Researcher: The target is an HTH luxR-type domain-containing protein from Eggerthellaceae, possibly just one domain of it: MCGGGFARNAVDEAAAAYGLTPRERDVLALLLQGRDGMAIHRLLGISYNTVKTHLKHIYGKCGVASRQQLVSLVHGDSGLLSA

The starting minibinder is: SMSIVEEVKRRALEVFKENIGRLRSREDVERVYREIERIAREILRRRPYSRREREEAFEIADVFKSELSFYLEGPGRITPEDHIRDLEEFLGLR

Backbone model:
């Protein structure tokens, strides 16, 4: 029941660090897999407008303005994963 | 080289940009949608494609029809430039 000591992947660590909701974490994971908004809509069963809202919230919470910046932040931020 | 799906996205976005400022009625939405659908069919005809690529090509046309309808019938506070930026991000073109 209690999960202690698991190493979390970069998505889970970023979600914790930037205060993403569980749904925003799911969207982030798909973004990092290279999925676009159409794929996210299909895979999560949420409307196009809801996907756009999640993207805006993720970008705002992470302090980035684009997908490229988000990918670089999550993969290039050694402070979140290791130094 | 550009994939079929990316080519459909970029061509559909060009058509959207050309028409969004002149959109006045539901008839205009249908006309622009049919143009985008025609372009998707033309791109598909030029080379082999998978079932998934065909499905995504027409899903792109449906996304644009929805966005045109929203622009026409929505609250009127979104500029064409903001709409285009949001679409580019949603489609993964930014």
């Amino acid at each position: 029941m209690c999960g202690g000591g698991f190493a979390r992947n970069a998505v889970d660590e970023a979600a914790a660090a930037y205060g993403l909701t569980p749904r925003e974490r799911d969207v982030l994971a798909l973004l990092l897999q290279g999925r676009d908004g159409m794929a996210i809509h299909r895979l999560l069963g949420i409307s196009y407008n809801t996907v756009k809202t999640h993207l805006k919230h993720i970008y705002g919470k992470c302090g980035v303005a684009s997908r490229q910046q988000l990918v670089s932040l999550v993969h290039g931020d050694s402070g979140l994963l290791s130094a | 080289s550009m994939s079929i799906v990316e080519e459909v996205k970029r061509r559909a976005l060009e058509v959207f940009k050309e028409n969004i400022g002149r959109l006045r009625s539901r008839e205009d939405v249908e006309r622009v949608y049919r143009e985008i659908e025609r372009i998707a069919r033309e791109i598909l005809r030029r080379r082999p494609y998978s079932r998934r690529e065909r499905e995504e090509a027409f899903e792109i046309a449906d996304v644009f029809k929805s966005e045109l309808s929203f622009y026409l019938e929505g609250p009127g506070r979104i500029t064409p430039e903001d709409h285009i930026r949001d679409l580019e991000e949603f489609l993964g073109l930014r």

Modeller: All structures and binding outcomes here are computed predictions, with no experiment behind them.

Researcher: The first design is G92->Y/R94->P. Binder G92 grazes target D36 and R67, and binder R94 grazes target A65 and R67. Is the binder predicted to engage the target more strongly?

Modeller: No, far less strongly. No reliable pose emerges, so contacts cannot show which loop replacement is responsible.

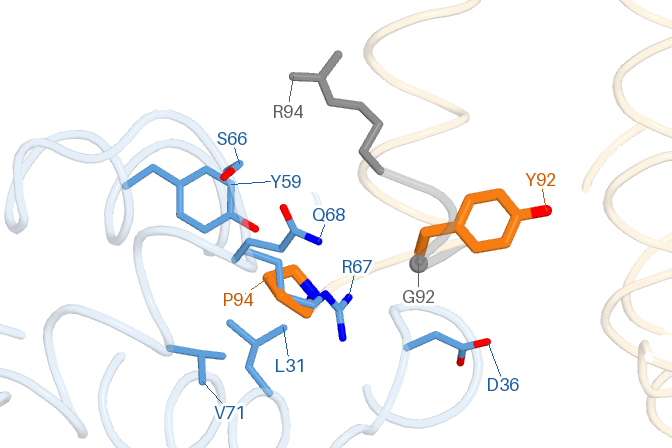
G92->Y/R94->P overlaid on the parent's pose near target D36 and R67, with old side chains gray, new ones orange and target residues blue. The close-ups each come from a single predicted structure, whose polar contacts are dashed; the text follows the consensus of the predictions, so the two can differ.

Researcher: Take E59->V/F90->G. Binder E59 forms a salt bridge with target R42. Binder F90 packs against target G37, M38, Y48, V51 and K52, with a backbone hydrogen bond to G37. Would predicted binding be worse or better?

Modeller: Much worse, with no dependable pose. Glycine presumably leaves the ring's site empty, while valine cannot form the salt bridge.

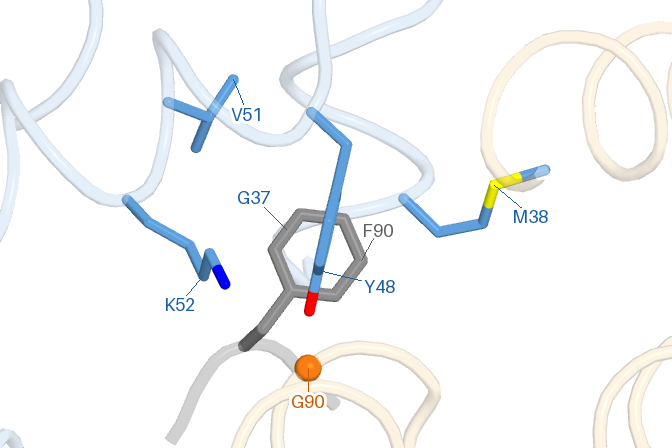
F90->G beside target G37, M38, Y48, V51 and K52.

Researcher: Does E59->I/F90->N, at those same two contacts, impair predicted binding?

Modeller: Yes, severely, and the pose is again uncertain. Small, polar asparagine probably suits that largely nonpolar site poorly, and isoleucine has no charge to offer target R42.

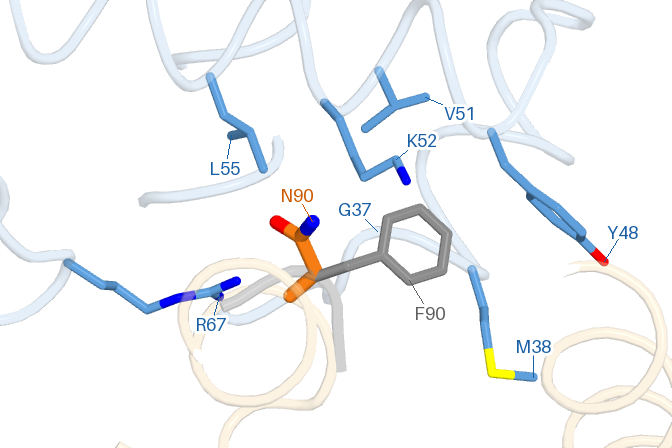
F90->N overlaid on the parent's pose near target M38, Y48 and V51.

Researcher: In V63->I/S69->I, binder V63 rests on target M38 and Y48, while binder S69 has no stable contact. Should engagement be stronger?

Modeller: No, it is predicted to be weaker. Without a trustworthy pose, I cannot blame either isoleucine. The starting binder remains the parent.

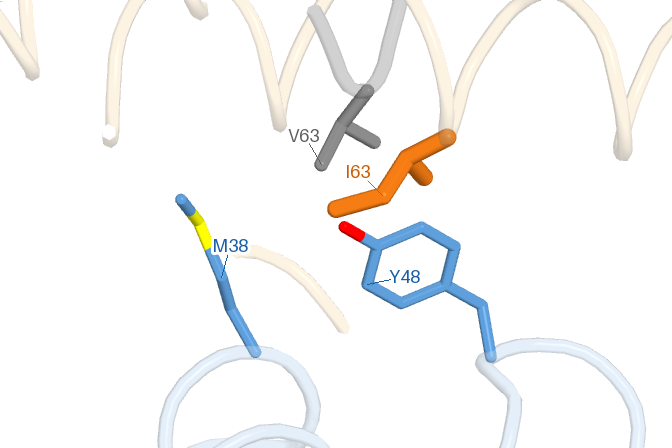
V63->I beside target M38 and Y48.

Researcher: Consider A12->G/F70->Q/R77->S/R94->P. Of these binder residues, only R94 reaches the target, brushing its A65 and R67. Worse or better in the model?

Modeller: Much better, and this becomes the parent. Binder Q70 hydrogen-bonds to target N49 and K52, which phenylalanine's ring cannot do. The other three new residues make no stable contact. Binder E56, S66 and D86 gain packing, while V63 and F90 lose some. Glutamine is a plausible contributor, but the four replacements share the credit.

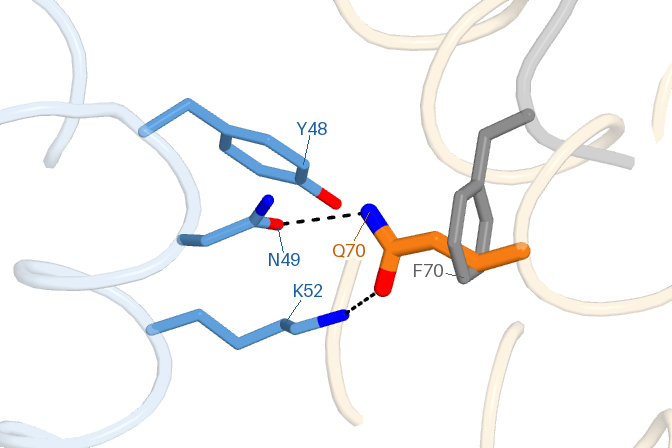
F70->Q beside target Y48, N49 and K52.

Researcher: Next is E59->Y/F90->L. Binder E59 touches target M38 and pairs with R42, while binder F90 sits against target G37, M38, Y48 and V51. Is predicted binding impaired?

Modeller: Yes, heavily, and no pose is credible. Leucine is hydrophobic but may not fill the space as a flat ring does. Tyrosine also removes the charge pair.

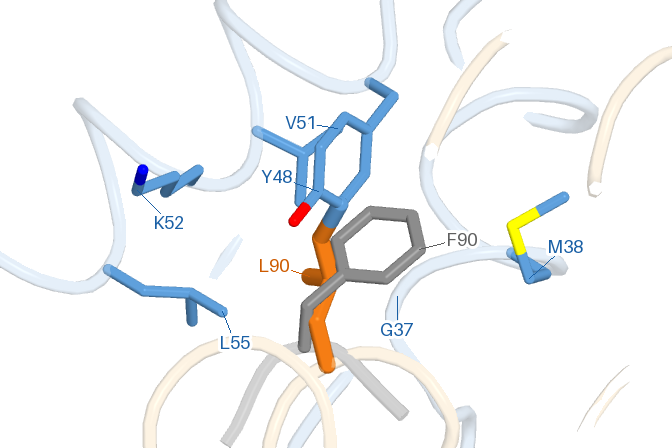
F90->L beside target G37, M38, Y48 and V51.

Researcher: With E59->R/V63->I, binder E59 starts with those same contacts, and binder V63 touches target Y48. Do you expect stronger engagement?

Modeller: Yes, stronger, making this the parent. Binder R59 loses the salt bridge but still lies against target M38. Binder I63 reaches both target M38 and Y48, and binder E56 shifts its packing from target R42 to M38. Better coverage of that methionine may outweigh the lost charge pair. The earlier setback with I63 may therefore reflect S69->I or the different parent.

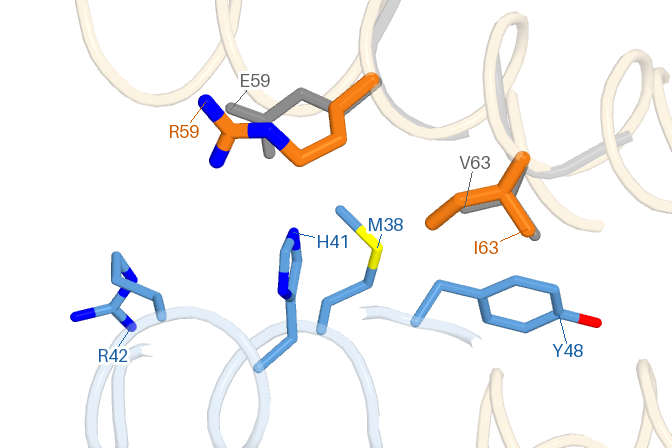
E59->R/V63->I beside target M38, H41, R42 and Y48.

Researcher: What about L23->I/F90->M? Binder L23 has no stable contact, and binder F90 still occupies its site by target G37 and M38. Would the prediction be worse or better?

Modeller: Far worse. Binder M90 hydrogen-bonds through its backbone to target G37 and M38 and packs against G37, Y48, V51 and K52, but stops packing on M38, which binder L91 picks up. A flexible chain may substitute poorly for a rigid ring, although binder I23, still without contact, could affect the fold.

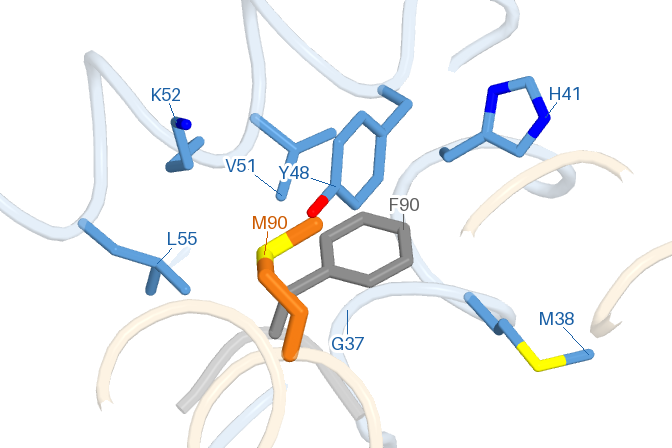
F90->M beside target G37, M38, Y48, V51 and K52.

Researcher: In R59->E/E89->Q, binder R59 touches target M38. Binder E89 packs against target Y59 and S66, hydrogen-bonding to that tyrosine and the target's R67 backbone. Does this impair modelled binding?

Modeller: No, it improves it, and both replacements carry forward. Binder E59 regains the salt bridge to target R42, packs against M38 and Y48, and hydrogen-bonds to Y48. Binder Q89 keeps only its packing on target Y59. Binder F90 adds target K52 and L55, and binder G92 gains a backbone hydrogen bond to target R67, though binder E67 loses target Y48. The restored charge pair and fuller seating of the ring could both help.

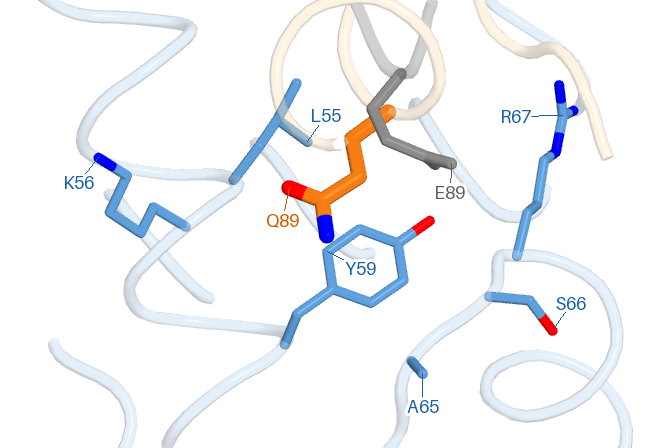
E89->Q beside target Y59, S66 and R67.

Researcher: Now S77->R/G92->Y. Binder S77 has no stable contact, and binder G92 has that backbone bond to target R67. Is stronger engagement predicted?

Modeller: No, much weaker. Neither new residue holds a contact. Binder E59 loses its salt bridge and binder F90 loses target K52 and L55. A few contacts appear elsewhere, but apparently do not compensate.

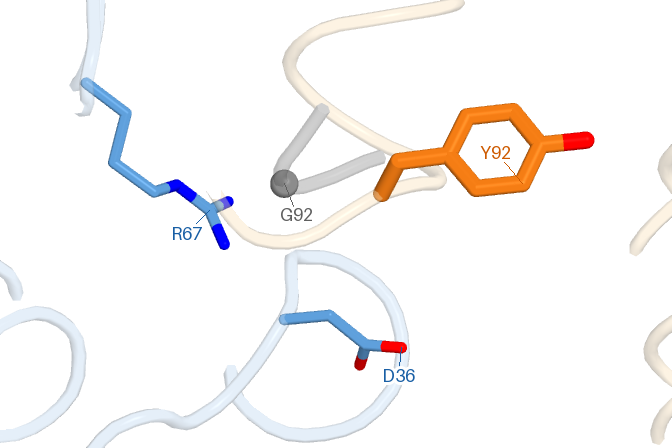
G92->Y near target D36 and R67.

Researcher: Take R52->K/E59->V/Q70->Y/F90->W. Binder R52 lies near the like-charged target R42, and binder Q70 hydrogen-bonds to target N49 and K52. Binder E59 and F90 hold the contacts just described for the parent. Worse or better, computationally?

Modeller: Much worse, with no reliable pose. Tryptophan may be too bulky, but the glutamate and glutamine disappear too, so the cause is unresolved.

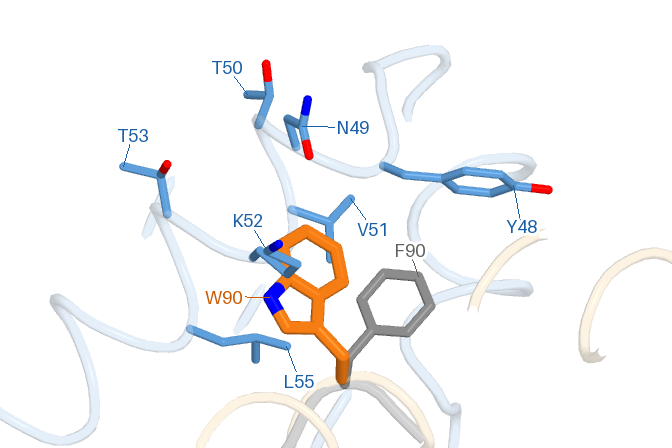
F90->W overlaid on the parent's pose near target Y48, V51, K52 and L55.

Researcher: For Q89->T/L91->M, binder Q89 rests on target Y59 and binder L91 skims target D36. Does predicted binding suffer?

Modeller: Yes, greatly. Binder T89 touches target L55 and Y59, and binder M91 still only skims D36. Binder G92 loses its backbone bond to target R67. Perhaps β-branched threonine disturbs the helix end, but the contacts hardly explain so large a drop.

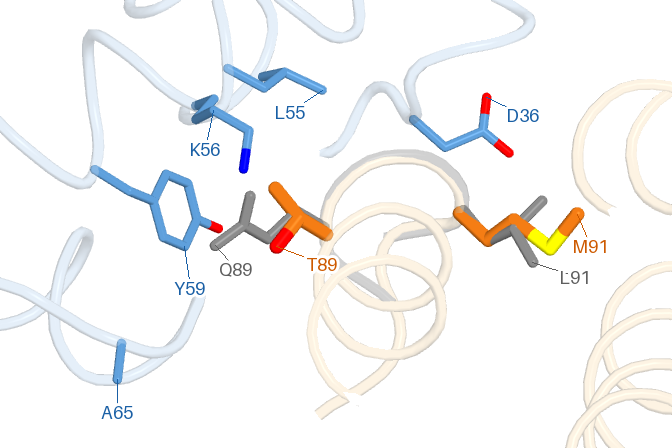
Q89->T/L91->M near target D36, L55 and Y59.

Researcher: In E56->I/Q89->H, binder E56 packs against target M38 and pairs with R42, and binder Q89 touches target Y59. Should the binder engage more strongly?

Modeller: No, about as strongly in the prediction, so the parent stays. Binder I56 only brushes target M38. Binder H89 keeps target Y59 and hydrogen-bonds to the target's A65 backbone. Either the lost salt bridge matters little or histidine makes up for it.

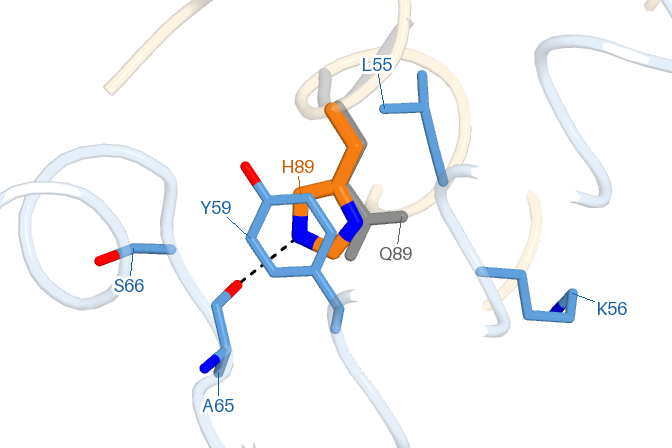
Q89->H beside target Y59 and A65.

Researcher: Consider D86->Q/F90->M. Binder D86 forms a salt bridge with target K56, and binder F90 contacts target G37, M38, Y48, V51, K52 and L55. Would modelled binding be worse or better?

Modeller: Far worse. Neutral binder Q86 only grazes target K52 and K56. Binder M90 keeps the ring's contacts except target M38. Both methionine designs lose that packing, which suggests it matters, though the missing salt bridge may also cost.

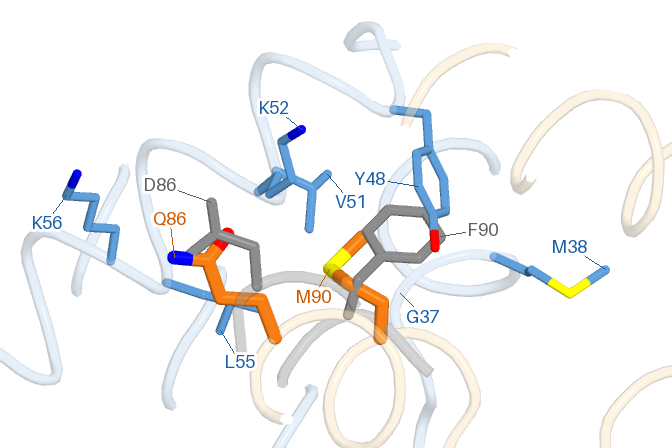
D86->Q/F90->M beside target M38, Y48, K52 and K56.

Researcher: Next, D82->E/G92->Y. Binder D82 has no stable contact, and binder G92 bonds through its backbone to target R67. Is binding predicted to be impaired?

Modeller: No, it improves, and this becomes the parent. Binder Y92 keeps that bond, packs against target L31, G34, D36 and R67, and hydrogen-bonds to the L31 backbone. Binder E82 makes no stable contact. Tyrosine seems to extend the interface with both its ring and its hydroxyl. Since it also appears in two much poorer designs, its value probably depends on the accompanying residues.

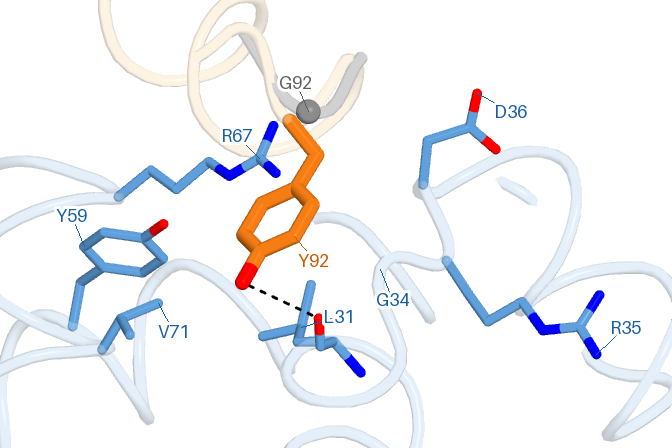
G92->Y beside target L31, G34, D36 and R67.

Researcher: With E59->D/Q89->E, binder E59 starts in contact with target M38, R42 and Y48, and binder Q89 with target Y59. Is engagement expected to strengthen?

Modeller: No, it weakens sharply. Binder D59 barely reaches target M38, H41 and R42, suggesting that the right charge on a shorter chain is insufficient, even though binder E55 now pairs with R42. Binder E89 still touches target Y59, but binder Y92 loses target L31 and G34, so either replacement could contribute.

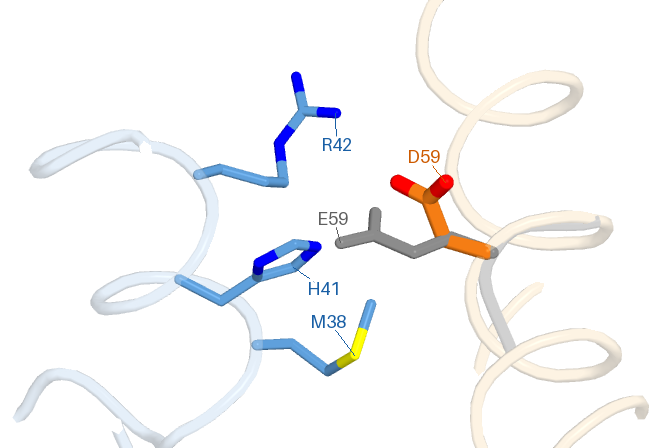
E59->D near target M38, H41 and R42, with the parent overlaid on the new pose.

Researcher: In K9->W/E59->S, binder K9 forms a salt bridge with target D36, and binder E59 with target R42. Worse or better in the model?

Modeller: Much worse, with no dependable pose. Both charge pairs become impossible, and serine is probably too short to cover target M38 and Y48.

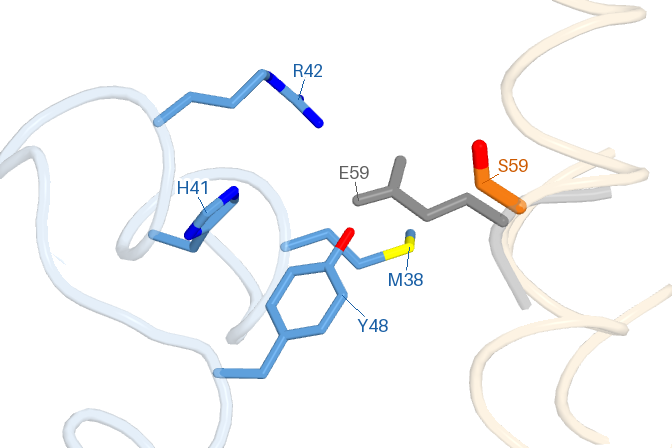
E59->S overlaid on the parent's pose near target M38, R42 and Y48.

Researcher: For E67->P/L91->M, binder E67 pairs with target K52, and binder L91 lightly touches target D36. Does this impair predicted binding?

Modeller: Yes, severely, leaving the pose uncertain. Proline removes the charge and likely distorts the binder's third helix, although methionine's part cannot be separated out.

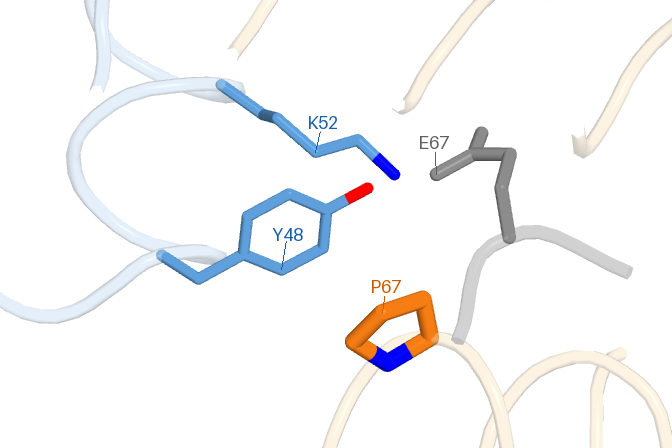
E67->P near target Y48 and K52.

Researcher: Take R52->H/P94->Y. Binder R52 sits near target R42, and binder P94 now packs against target R67. Is stronger engagement predicted?

Modeller: No, far weaker. Binder H52 has no stable contact, and binder Y94 only brushes target A65 and R67. Binder E59 loses target Y48, and binder Y92 loses its hydrogen bond to target L31. Proline may help position the tail, and any relief of charge repulsion seems not to compensate.

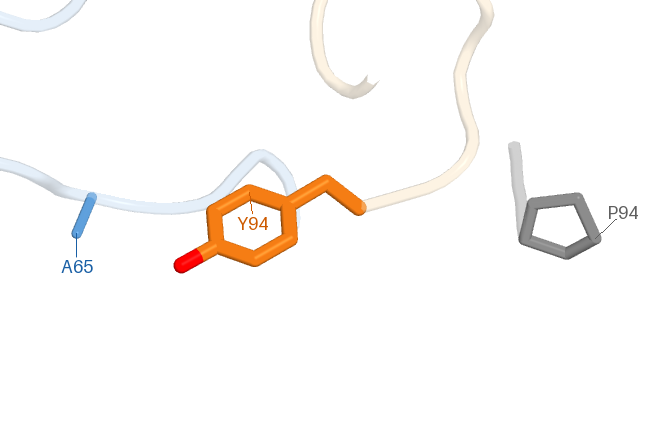
P94->Y near target A65, with the parent overlaid on the new pose.

Researcher: Which design is best overall?

Modeller: The one produced by D82->E/G92->Y, predicted to bind far better than the start, with a confidently modelled interface: SMSIVEEVKRRGLEVFKENIGRLRSREDVERVYREIERIAREILRRRPYSRREREEAFEIADIFKSELSQYLEGPGSITPEEHIRDLEQFLYLP

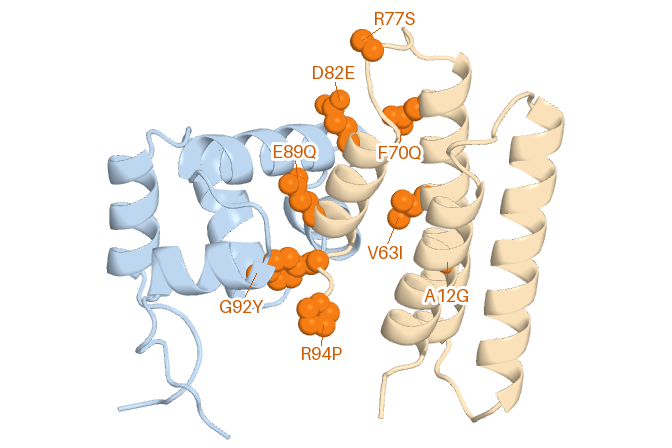
The final complex, with the target pale blue, the binder pale orange and side chains that differ from the start as orange spheres.

Researcher: What does this target want from a binder?

Modeller: The predictions favor a nonpolar center around target M38 and Y48, covered by binder I60, I63 and especially F90, which also reaches target V51 and L55 and bonds to the G37 backbone. Every design replacing that phenylalanine fares much worse, though each carries other replacements too.

Around that center, they favor complementary charges: binder E59 for target R42, binder E67 for target K52, binder D86 for target K56 and binder K9 for target D36. Binder Q70 adds a hydrogen bond to target K52. Binder position 59 seems to need a long, flexible side chain, since glutamate and arginine both appear in improved designs, while short, β-branched and aromatic residues do not. Binder E56 looks more negotiable.

At the binder's far end, they favor glutamine, or perhaps histidine, at 89 against target Y59, tyrosine at 92 when it can settle by target L31, and proline at 94 against target R67. They argue against replacing F90, shortening E59, putting proline inside the third helix, or judging a replacement apart from its companions.